Mutating a nanobody against a DUF3888 domain-containing protein from Bacillales

Target sequence: MLKRMLITVSMLSLLFSHAVYAGSVHTPPDKPEQDSKELMYQDMLMLFLLPHMQQKIDEIYAPLLKSSPEIYPYFVDVQDVQRVNGFRGFHFLITLNVVPTVGPHIAVGEDRLTFDISPVNPHNVKLISWKHLKDPKKSDFPPNYQDLLKR

Starting nanobody (VHH) sequence: EVQLVESGGGLVQPGGSLRLSCAASGFSISNARMSWVRQAPGKGLEWIGTIIRSGSTYYNPSLKSLVTISRDNSKNTLYLQMNSLRAEDTATYYCAAIHFVEEGGDSTHNSYWGQGTTVTVSS

Backbone model:
């Protein structure tokens, strides 16, 4: 009867752990921010997933915007990660919260995507579900950029 | 009511430094992605950089060596430090926010923009 393998609470715990891994917390103005290795690995994973995210985002926003929005890997939040087939099994589900942007990083929406990562998928990646959370609206844009909306 | 109010703009000589402030009210900047964006006269908007909720910062690569973004969550204020200013840095500087909220277990957000503060770099 249980069909869900999502661990939403676990994702919140992982995000809390990232806050404790505070290399990204504000430092004094005269010191550079430090990247953790965990953040670097997450950024690299987002970069590899980027074409798959972008393909779906292009489809979602085509009727809403005059131009396709862009995804920046550092604006993607990982909501949930789980390994399906036990210790060292190479089947994962990852749920991402994506905030696509236009122009100078103007946020125009929000979408949640779940990918199945497994050797049985073409290129190891398959989008298995998605939820469109927010449409673009005029208040997202400064006055000079509102003409990007389709009515 | 949400407001973002930029301040600290003005006239500065080439080679000078300036710190801009953005005071936020109506939400906590600790739960927001905060950005600086500028518009030079006759130009489009240019992204300067962003501080995300965790405190990590990301910069336009062409500006990274010249600017530093920071925040003070206890004052609910975002900062932009600019150094070695040049005439081409003359612009209106905007603060922008994406405030994340939860509704029914789903993440959503609201976007806000300030009115801008003008920096003129001239001898």
């Amino acid at each position: 009867m249980l069909k869900r393998m999502l661990i939403t609470v676990s994702m919140l715990s992982l995000l809390f752990s990232h806050a404790v891994y505070a290399g990204s917390v504000h430092t004094p103005p005269d010191k550079p921010e430090q990247d953790s290795k965990e953040l670097m690995y997450q950024d690299m994973l987002m970069l590899f997933l980027l074409p798959h995210m972008q393909q779906k985002i292009d489809e979602i926003y085509a009727p809403l915007l005059k131009s396709s929005p862009e995804i920046y890997p550092y604006f993607v939040d990982v909501q949930d990660v789980q390994r399906v087939n036990g210790f060292r099994g190479f089947h994962f589900l990852i749920t991402l919260n994506v905030v696509p942007t236009v122009g100078p990083h103007i946020a125009v929406g929000e979408d949640r995507l779940t990918f199945d990562i497994s050797p049985v998928n073409p290129h190891n990646v398959k989008l298995i579900s998605w939820k469109h959370l927010k449409d673009p609206k005029k208040s997202d844009f400064p006055p000079n950029y509102q003409d990007l909306l389709k009515r | 009511e949400v407001q973002l109010v930029e301040s600290g703009g003005g006239l500065v000589q080439p080679g000078g430094s300036l710190r801009l402030s953005c005071a936020a009210s109506g939400f906590s900047i600790s739960n927001a992605r905060m950005s600086w964006v500028r518009q030079a006269p006759g130009k489009g908007l240019e992204w300067i950089g962003t501080i995300i909720r965790s405190g990590s910062t990301y910069y336009n690569p062409s500006l990274k060596s010249l600017v530093t973004i920071s925040r003070d969550n206890s004052k609910n204020t975002l900062y932009l430090q600019m150094n070695s200013l040049r005439a081409e840095d003359t612009a209106t500087y905007y603060c922008a926010a994406i405030h994340f909220v939860e509704e029914g277990g789903d993440s959503t957000h609201n976007s806000y923009w300030g009115q801008g503060t003008t920096v003129t770099v001239s001898s």

The site on the DUF3888 protein combined exposed hydrophobic loops with charged strands. The nanobody's R33, T50, I52 and Y58 gathered around target Y74 and F75, beside a salt bridge from binder R53 to target D77. Framework residues V37, L45, W47 and W113 covered the target loops around P104 and P142. CDR3 ran past target A107 and E110, and its D106 paired with target R112 and K131.

Numbering is sequential along each chain and follows no antibody scheme. All structures and changes in binding were computed, not measured. Each mutant was made from, and compared with, the best design so far, called the incumbent.

Mutant 1. Y58L/T108K/S111W was predicted to destabilize the complex severely. Binder Y58 had rested against target Y74, T108 had grazed target E110, and S111 had sat against target D140. The mutant could not be placed reliably, and the effects of the lost ring, added charge and extra bulk could not be separated.

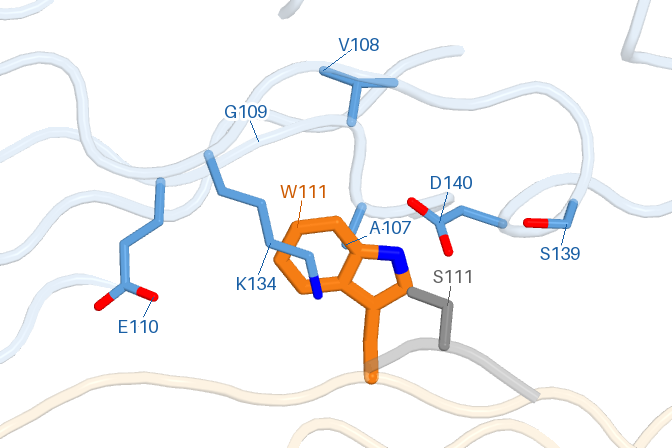
S111W with target A107, V108, G109, E110, K134, S139 and D140; close-ups show the old side chain in gray, the new one in orange and target residues in blue. Here and below, any dashes link polar atoms that lie close in one sampled model; only those that persist from model to model count as bonds in the text.

Mutant 2. With T108Y, predicted affinity was lower. The threonine had only brushed target E110, and the tyrosine version gave no dependable binding geometry. A large, rigid ring may have been hard to accommodate at this point in CDR3.

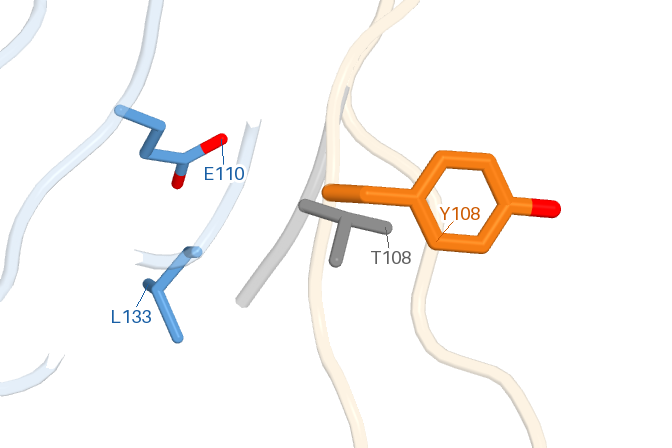
T108Y beside target E110 and L133.

Mutant 3. I98Y left predicted affinity about the same and was not kept. The tyrosine preserved the isoleucine's contact with target A107 and also reached F75. The nanobody shifted, however: its T50 and I52 left target F75, T50 and the R33 hydrogen bond moved to target Y74, and T108 settled against target E110. The gains and losses may have cancelled.

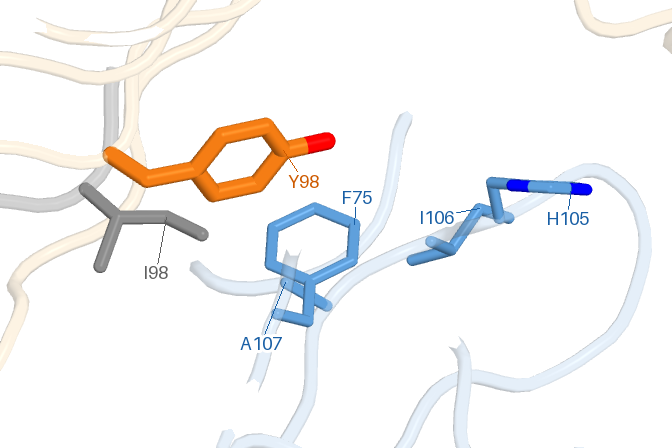
I98Y with target F75, H105, I106 and A107.

Mutant 4. S111P sharply decreased predicted affinity. The serine had lain against target D140, whereas no trustworthy complex emerged with proline. Proline removes a backbone NH and restricts the chain, which could have distorted the end of CDR3.

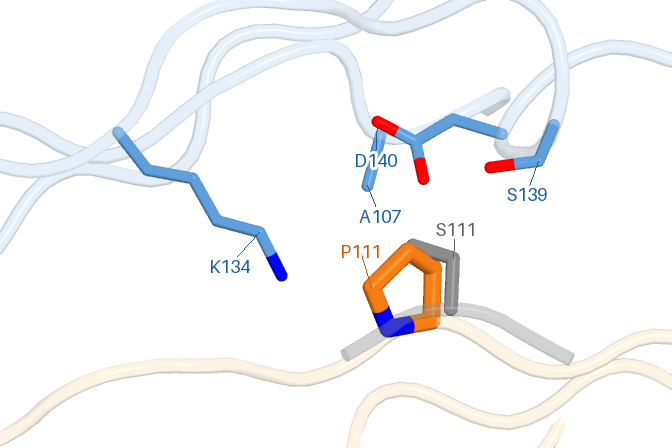
S111P near target A107, K134, S139 and D140.

Mutant 5. For I52W, predicted affinity was far lower. The CDR2 isoleucine had leaned on target F75, and the mutant's orientation was left uncertain. With binder R33 and T50 already around that ring, there was probably too little room for an indole.

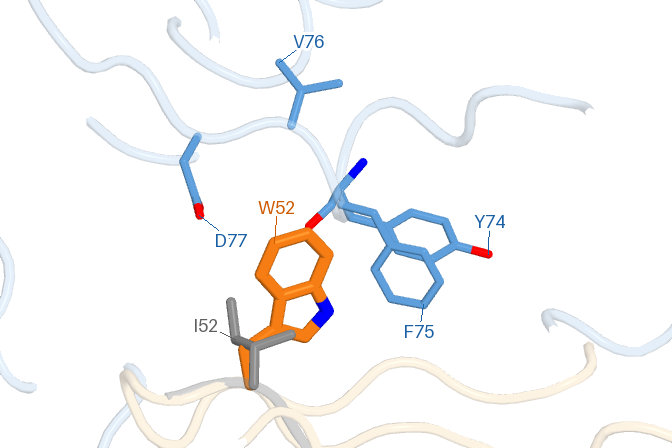
I52W laid onto the earlier design's pose, with target Y74, F75, V76 and D77.

Mutant 6. T108R was predicted to destabilize the complex. Arginine could in principle have paired with target E110, which the threonine skimmed, but no reliable arrangement supported this. The nearby target K134 may have made a positive charge less welcome than the glutamate alone suggested.

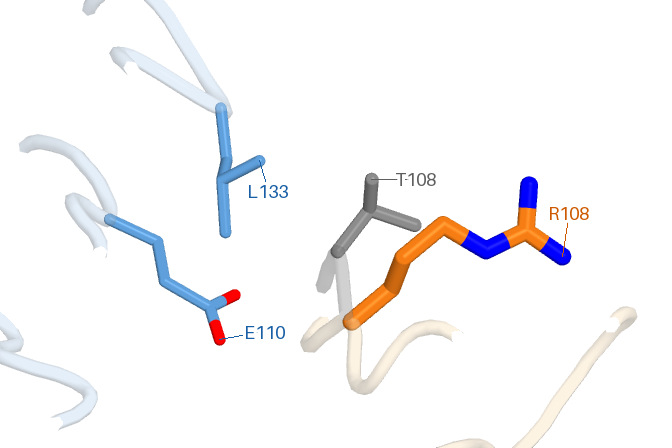
T108R beside target E110 and L133.

Mutant 7. T108I increased predicted affinity, and this mutant became the incumbent. In place of a glancing contact with target E110, the isoleucine nestled against target L133 and K134, although binder V37 lost touch with target P104. A leucine and the aliphatic stem of a lysine offer a small greasy surface, which plausibly suited a compact hydrophobe better than threonine, tyrosine or arginine.

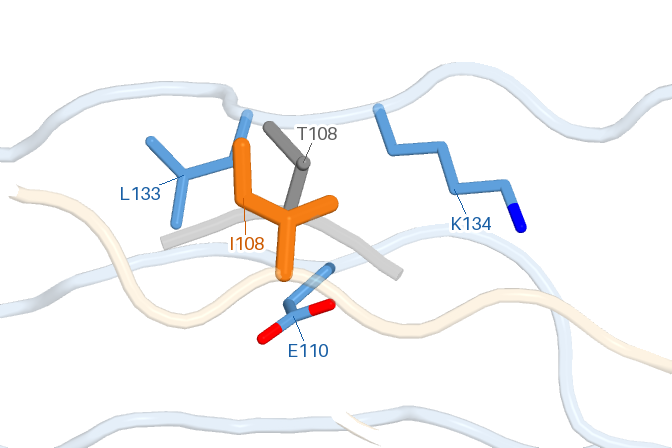
T108I with target E110, L133 and K134.

Mutant 8. Adding I98F lowered predicted affinity greatly. Binder I98 had contacted target A107, and the phenylalanine mutant had no well-defined placement. Size alone was a poor explanation, since tyrosine had been tolerated here in the starting design. The missing hydroxyl or the changed background could have mattered.

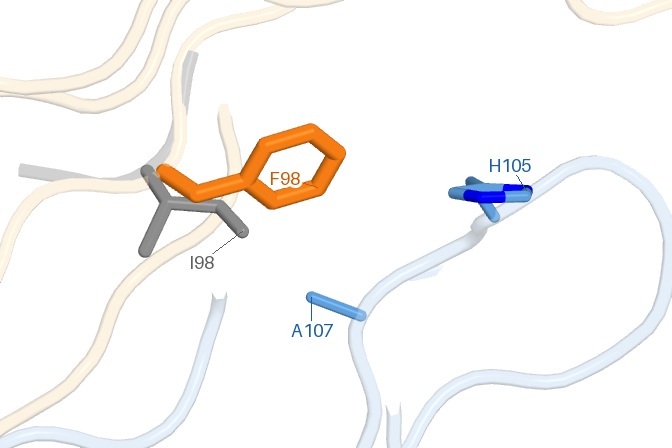
I98F laid onto the earlier design's pose, with target H105 and A107.

Mutant 9. R33L/I108N/S111H was predicted to destabilize the complex strongly. In the incumbent, R33 lay against target F75, hydrogen-bonded to its backbone and formed a salt bridge with target D77, while I108 covered target L133 and K134 and S111 met target D140. The new contacts could not be established. Leucine cannot make arginine's polar bonds, asparagine is a poor hydrophobe and histidine is bulkier than serine, so any of them might have contributed.

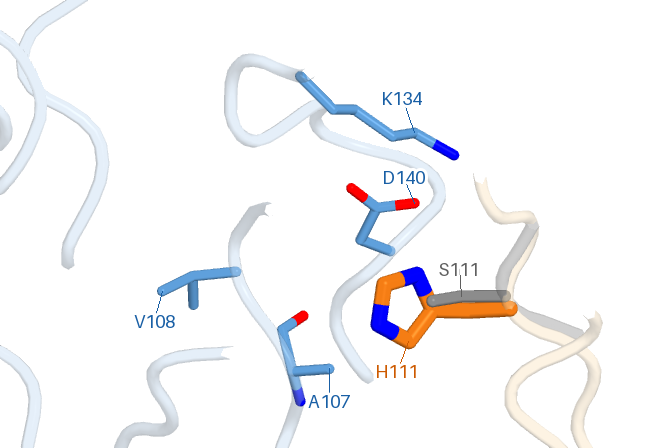
S111H with target A107, V108, K134 and D140.

Mutant 10. With I98L, predicted affinity was essentially unchanged, and the incumbent stayed. Leucine met target A107 just as isoleucine had, suggesting that this small nonpolar contact was indifferent to where the side chain branched.

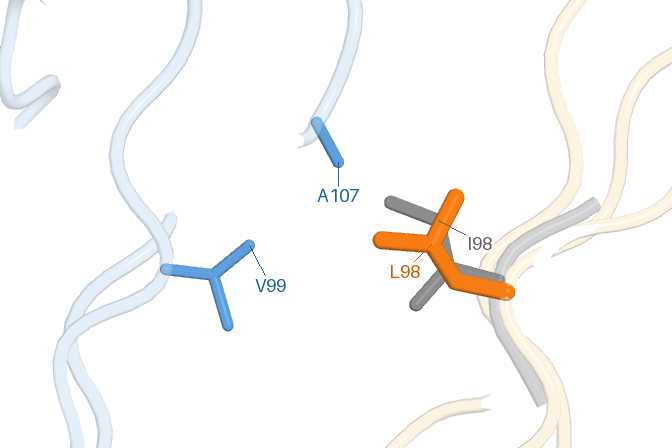
I98L near target V99 and A107.

Mutant 11. R33Y/S54D/I98Y was predicted to stabilize the complex, and all three mutations were carried forward with T108I. Binder Y33 stayed against target F75 without the arginine's polar bonds, and Y98 added F75 to the existing contact with target A107. Binder D54 lightly approached target P29, K31 and P32, where serine had had no consistent partner. As the nanobody shifted, its T50 moved from target F75 to Y74 and its I52 left F75. Tyrosines around the phenylalanine, or an acid near the lysine, may have helped. I98Y alone had been neutral earlier, and no single mutation could be credited.

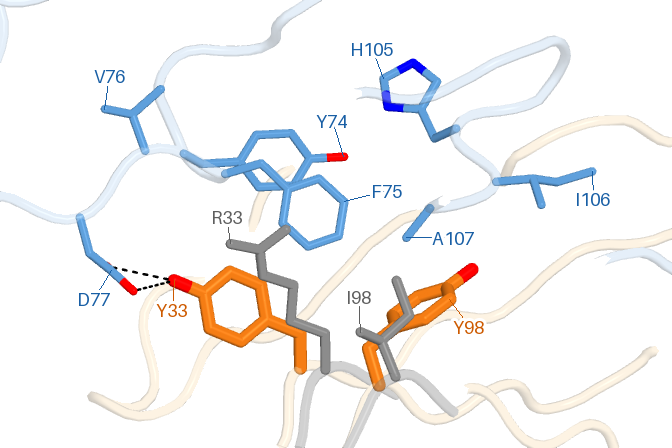
R33Y and I98Y with target Y74, F75, V76, D77, H105, I106 and A107.

Mutant 12. After R53T/D106K/S107G, predicted affinity decreased steeply. Binder R53 had formed a salt bridge with target D77, D106 had paired with target R112 and K131 while touching L133, and S107 had made only marginal contacts. None of the replacements held a lasting contact, and the nanobody moved, pulling its I108 off target L133. Lost charge complementarity was the likely cause, including a lysine placed where an acid had faced basic residues, though the mutations were not tested separately.

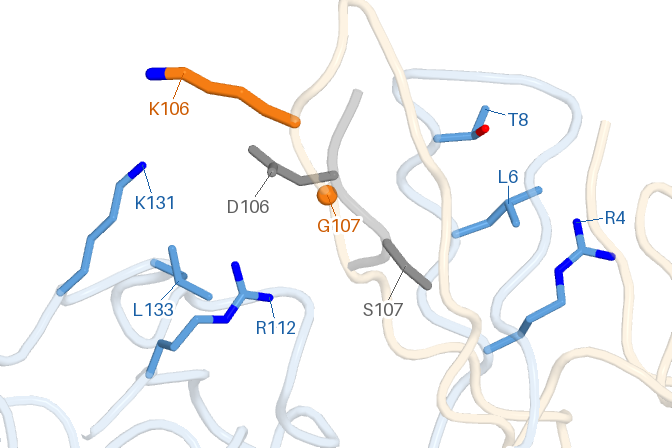
D106K and S107G with target R4, L6, T8, R112, K131 and L133.

Mutant 13. T57P gave higher predicted affinity and joined the incumbent. Neither threonine nor proline consistently touched the target, so direct contact did not explain the gain. Elsewhere, binder T50 returned from target Y74 to F75, I52 regained F75, and Y33 reached target V99. Proline may have braced CDR2 in a favorable conformation.

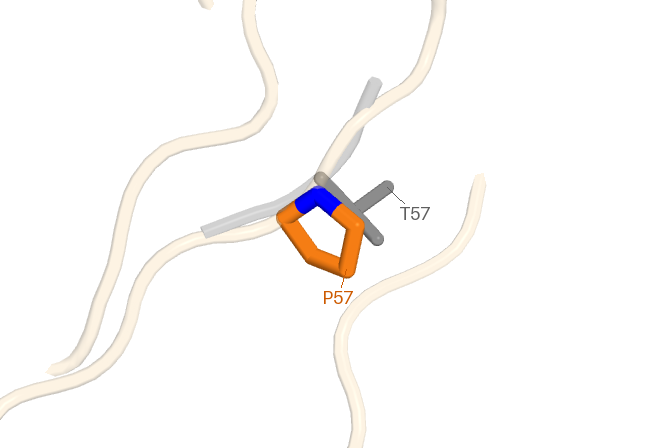
T57P, with no target residue close enough to be drawn.

Mutant 14. Y33L/Y58I/H109Y made predicted affinity much lower. Binder L33 retained target F75 but lost V99 and the hydrogen bond the tyrosine now made to D77, while I58 still met target Y74. Binder Y109 spread across target V99, A107, G109, E110 and K134 and found new bonds to the target backbone, but gave up the histidine's side-chain hydrogen bonds to E110 and K134. Binder T50 and I52 also left target F75. The broader contact at 109 apparently did not make up for what was lost.

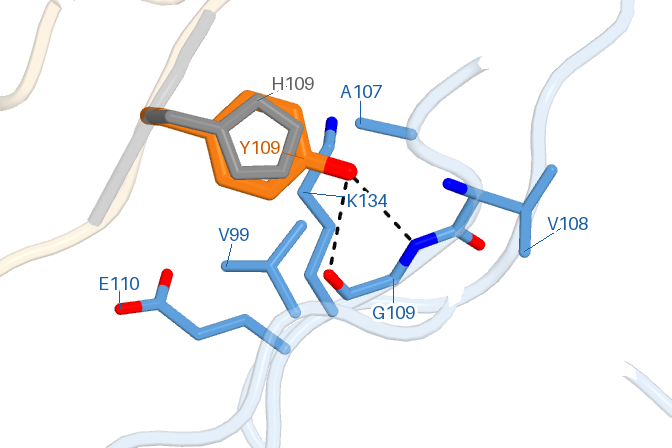
H109Y with target V99, A107, V108, G109, E110 and K134.

Mutant 15. Y98W was predicted to destabilize the complex greatly. In the incumbent, the tyrosine touched target F75 and A107 and hydrogen-bonded to the backbone of H105 and A107. Tryptophan kept the nonpolar contacts and added target I106 but lost those bonds, while binder Y33 left target V99 and T50 and I52 left F75. Together with the phenylalanine result, this suggested that a ring here needed a well-placed hydroxyl, whereas smaller aliphatic residues had managed without one.

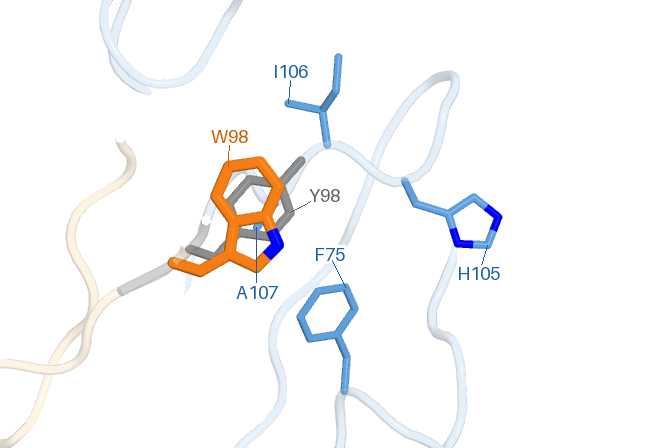
Y98W with target F75, H105, I106 and A107.

Mutant 16. R53Y decreased predicted affinity. The salt bridge to target D77 gave way to contacts with target P28 and P29, and again binder Y33 lost target V99 while T50 and I52 lost F75. Aromatic rings often sit well against prolines, but here that seemed a poor exchange for a charge pair that may have held CDR2 in register.

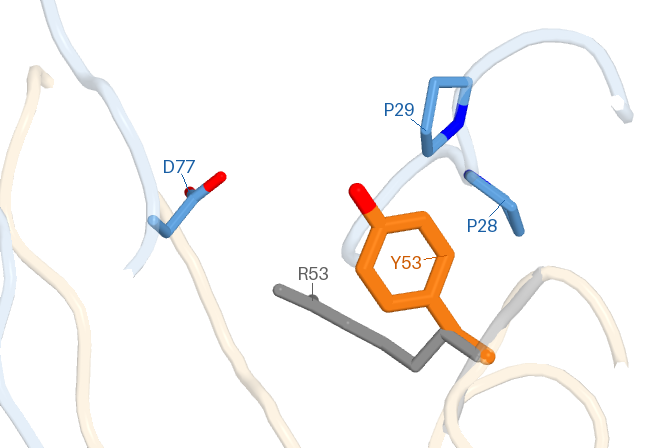
R53Y with target P28, P29 and D77, the old binder laid onto the new pose.

Mutant 17. With Y58S/I108L/S111A, predicted affinity was far lower. Binder S58 still reached target Y74, though with much less surface than a ring offers. L108 kept target L133 but lost K134, and A111 rested on target D140, which the incumbent's serine only grazed. The nanobody shifted, separating its Y33 from target V99 and its T50 and I52 from F75. Poorer packing in several places was a plausible cause, but the blame could not be divided.

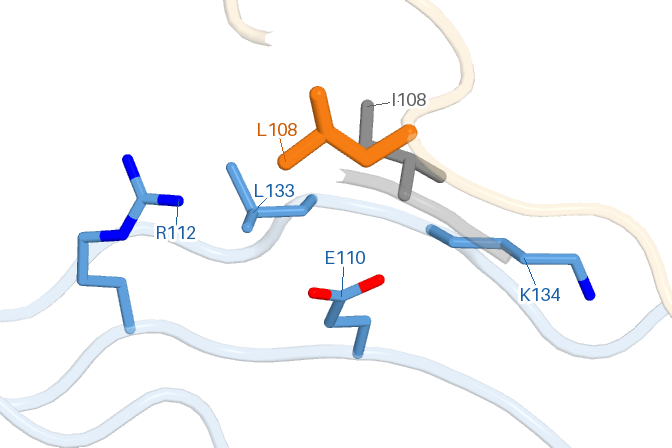
I108L with target E110, R112, L133 and K134.

The best design overall was mutant 13, which carried R33Y/S54D/T57P/I98Y/T108I. Its predicted affinity was far higher than that of the starting nanobody, and its interface was modelled with confidence.

Final sequence: EVQLVESGGGLVQPGGSLRLSCAASGFSISNAYMSWVRQAPGKGLEWIGTIIRDGSPYYNPSLKSLVTISRDNSKNTLYLQMNSLRAEDTATYYCAAYHFVEEGGDSIHNSYWGQGTTVTVSS

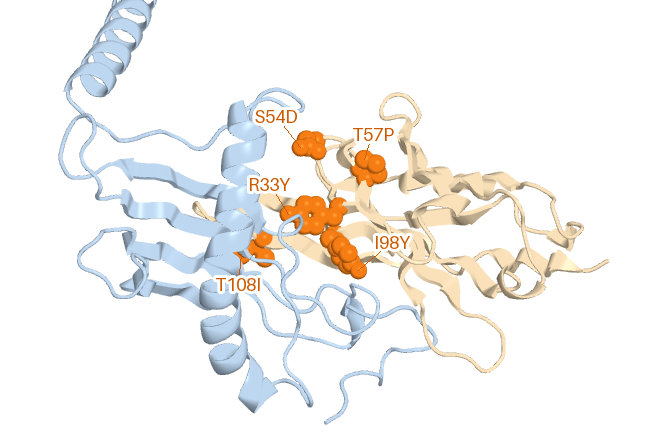
The whole final complex, with the target pale blue, the binder pale orange and the side chains that differ from the start as orange spheres.

Taken together, the predictions favored a close-fitting collar around target F75, made of binder Y33, T50, I52 and Y98, with Y58 against target Y74. Tyrosine appeared to suit positions 33 and 98 because it combined packing with hydrogen bonds, to target D77 and to the backbone of H105 and A107 respectively. Proline was favored at binder position 57, probably as indirect support for CDR2.

Around that core, the predictions favored complementary charges: arginine at 53 facing target D77 and aspartate at 106 facing target R112 and K131. Binder D54 lay against target K31, though its own contribution was never isolated. In CDR3, position 108 did best with a compact hydrophobe, isoleucine, against target L133 and K134, while H109 supplied hydrogen bonds to target E110 and K134 and F100 covered target V99. Framework V37, L45, W47 and W113 carried the contact with the loops around target P104 and P142 and were never varied.

The predictions argued against tryptophan at binder position 52, phenylalanine or tryptophan at 98, tyrosine at 53, tyrosine or arginine at 108, and proline at 111. Charge reversal at 106, leucine at 33, smaller residues at 58, tyrosine at 109 and bulky residues at 111 also appeared in poor mutants, but were tried only alongside other mutations.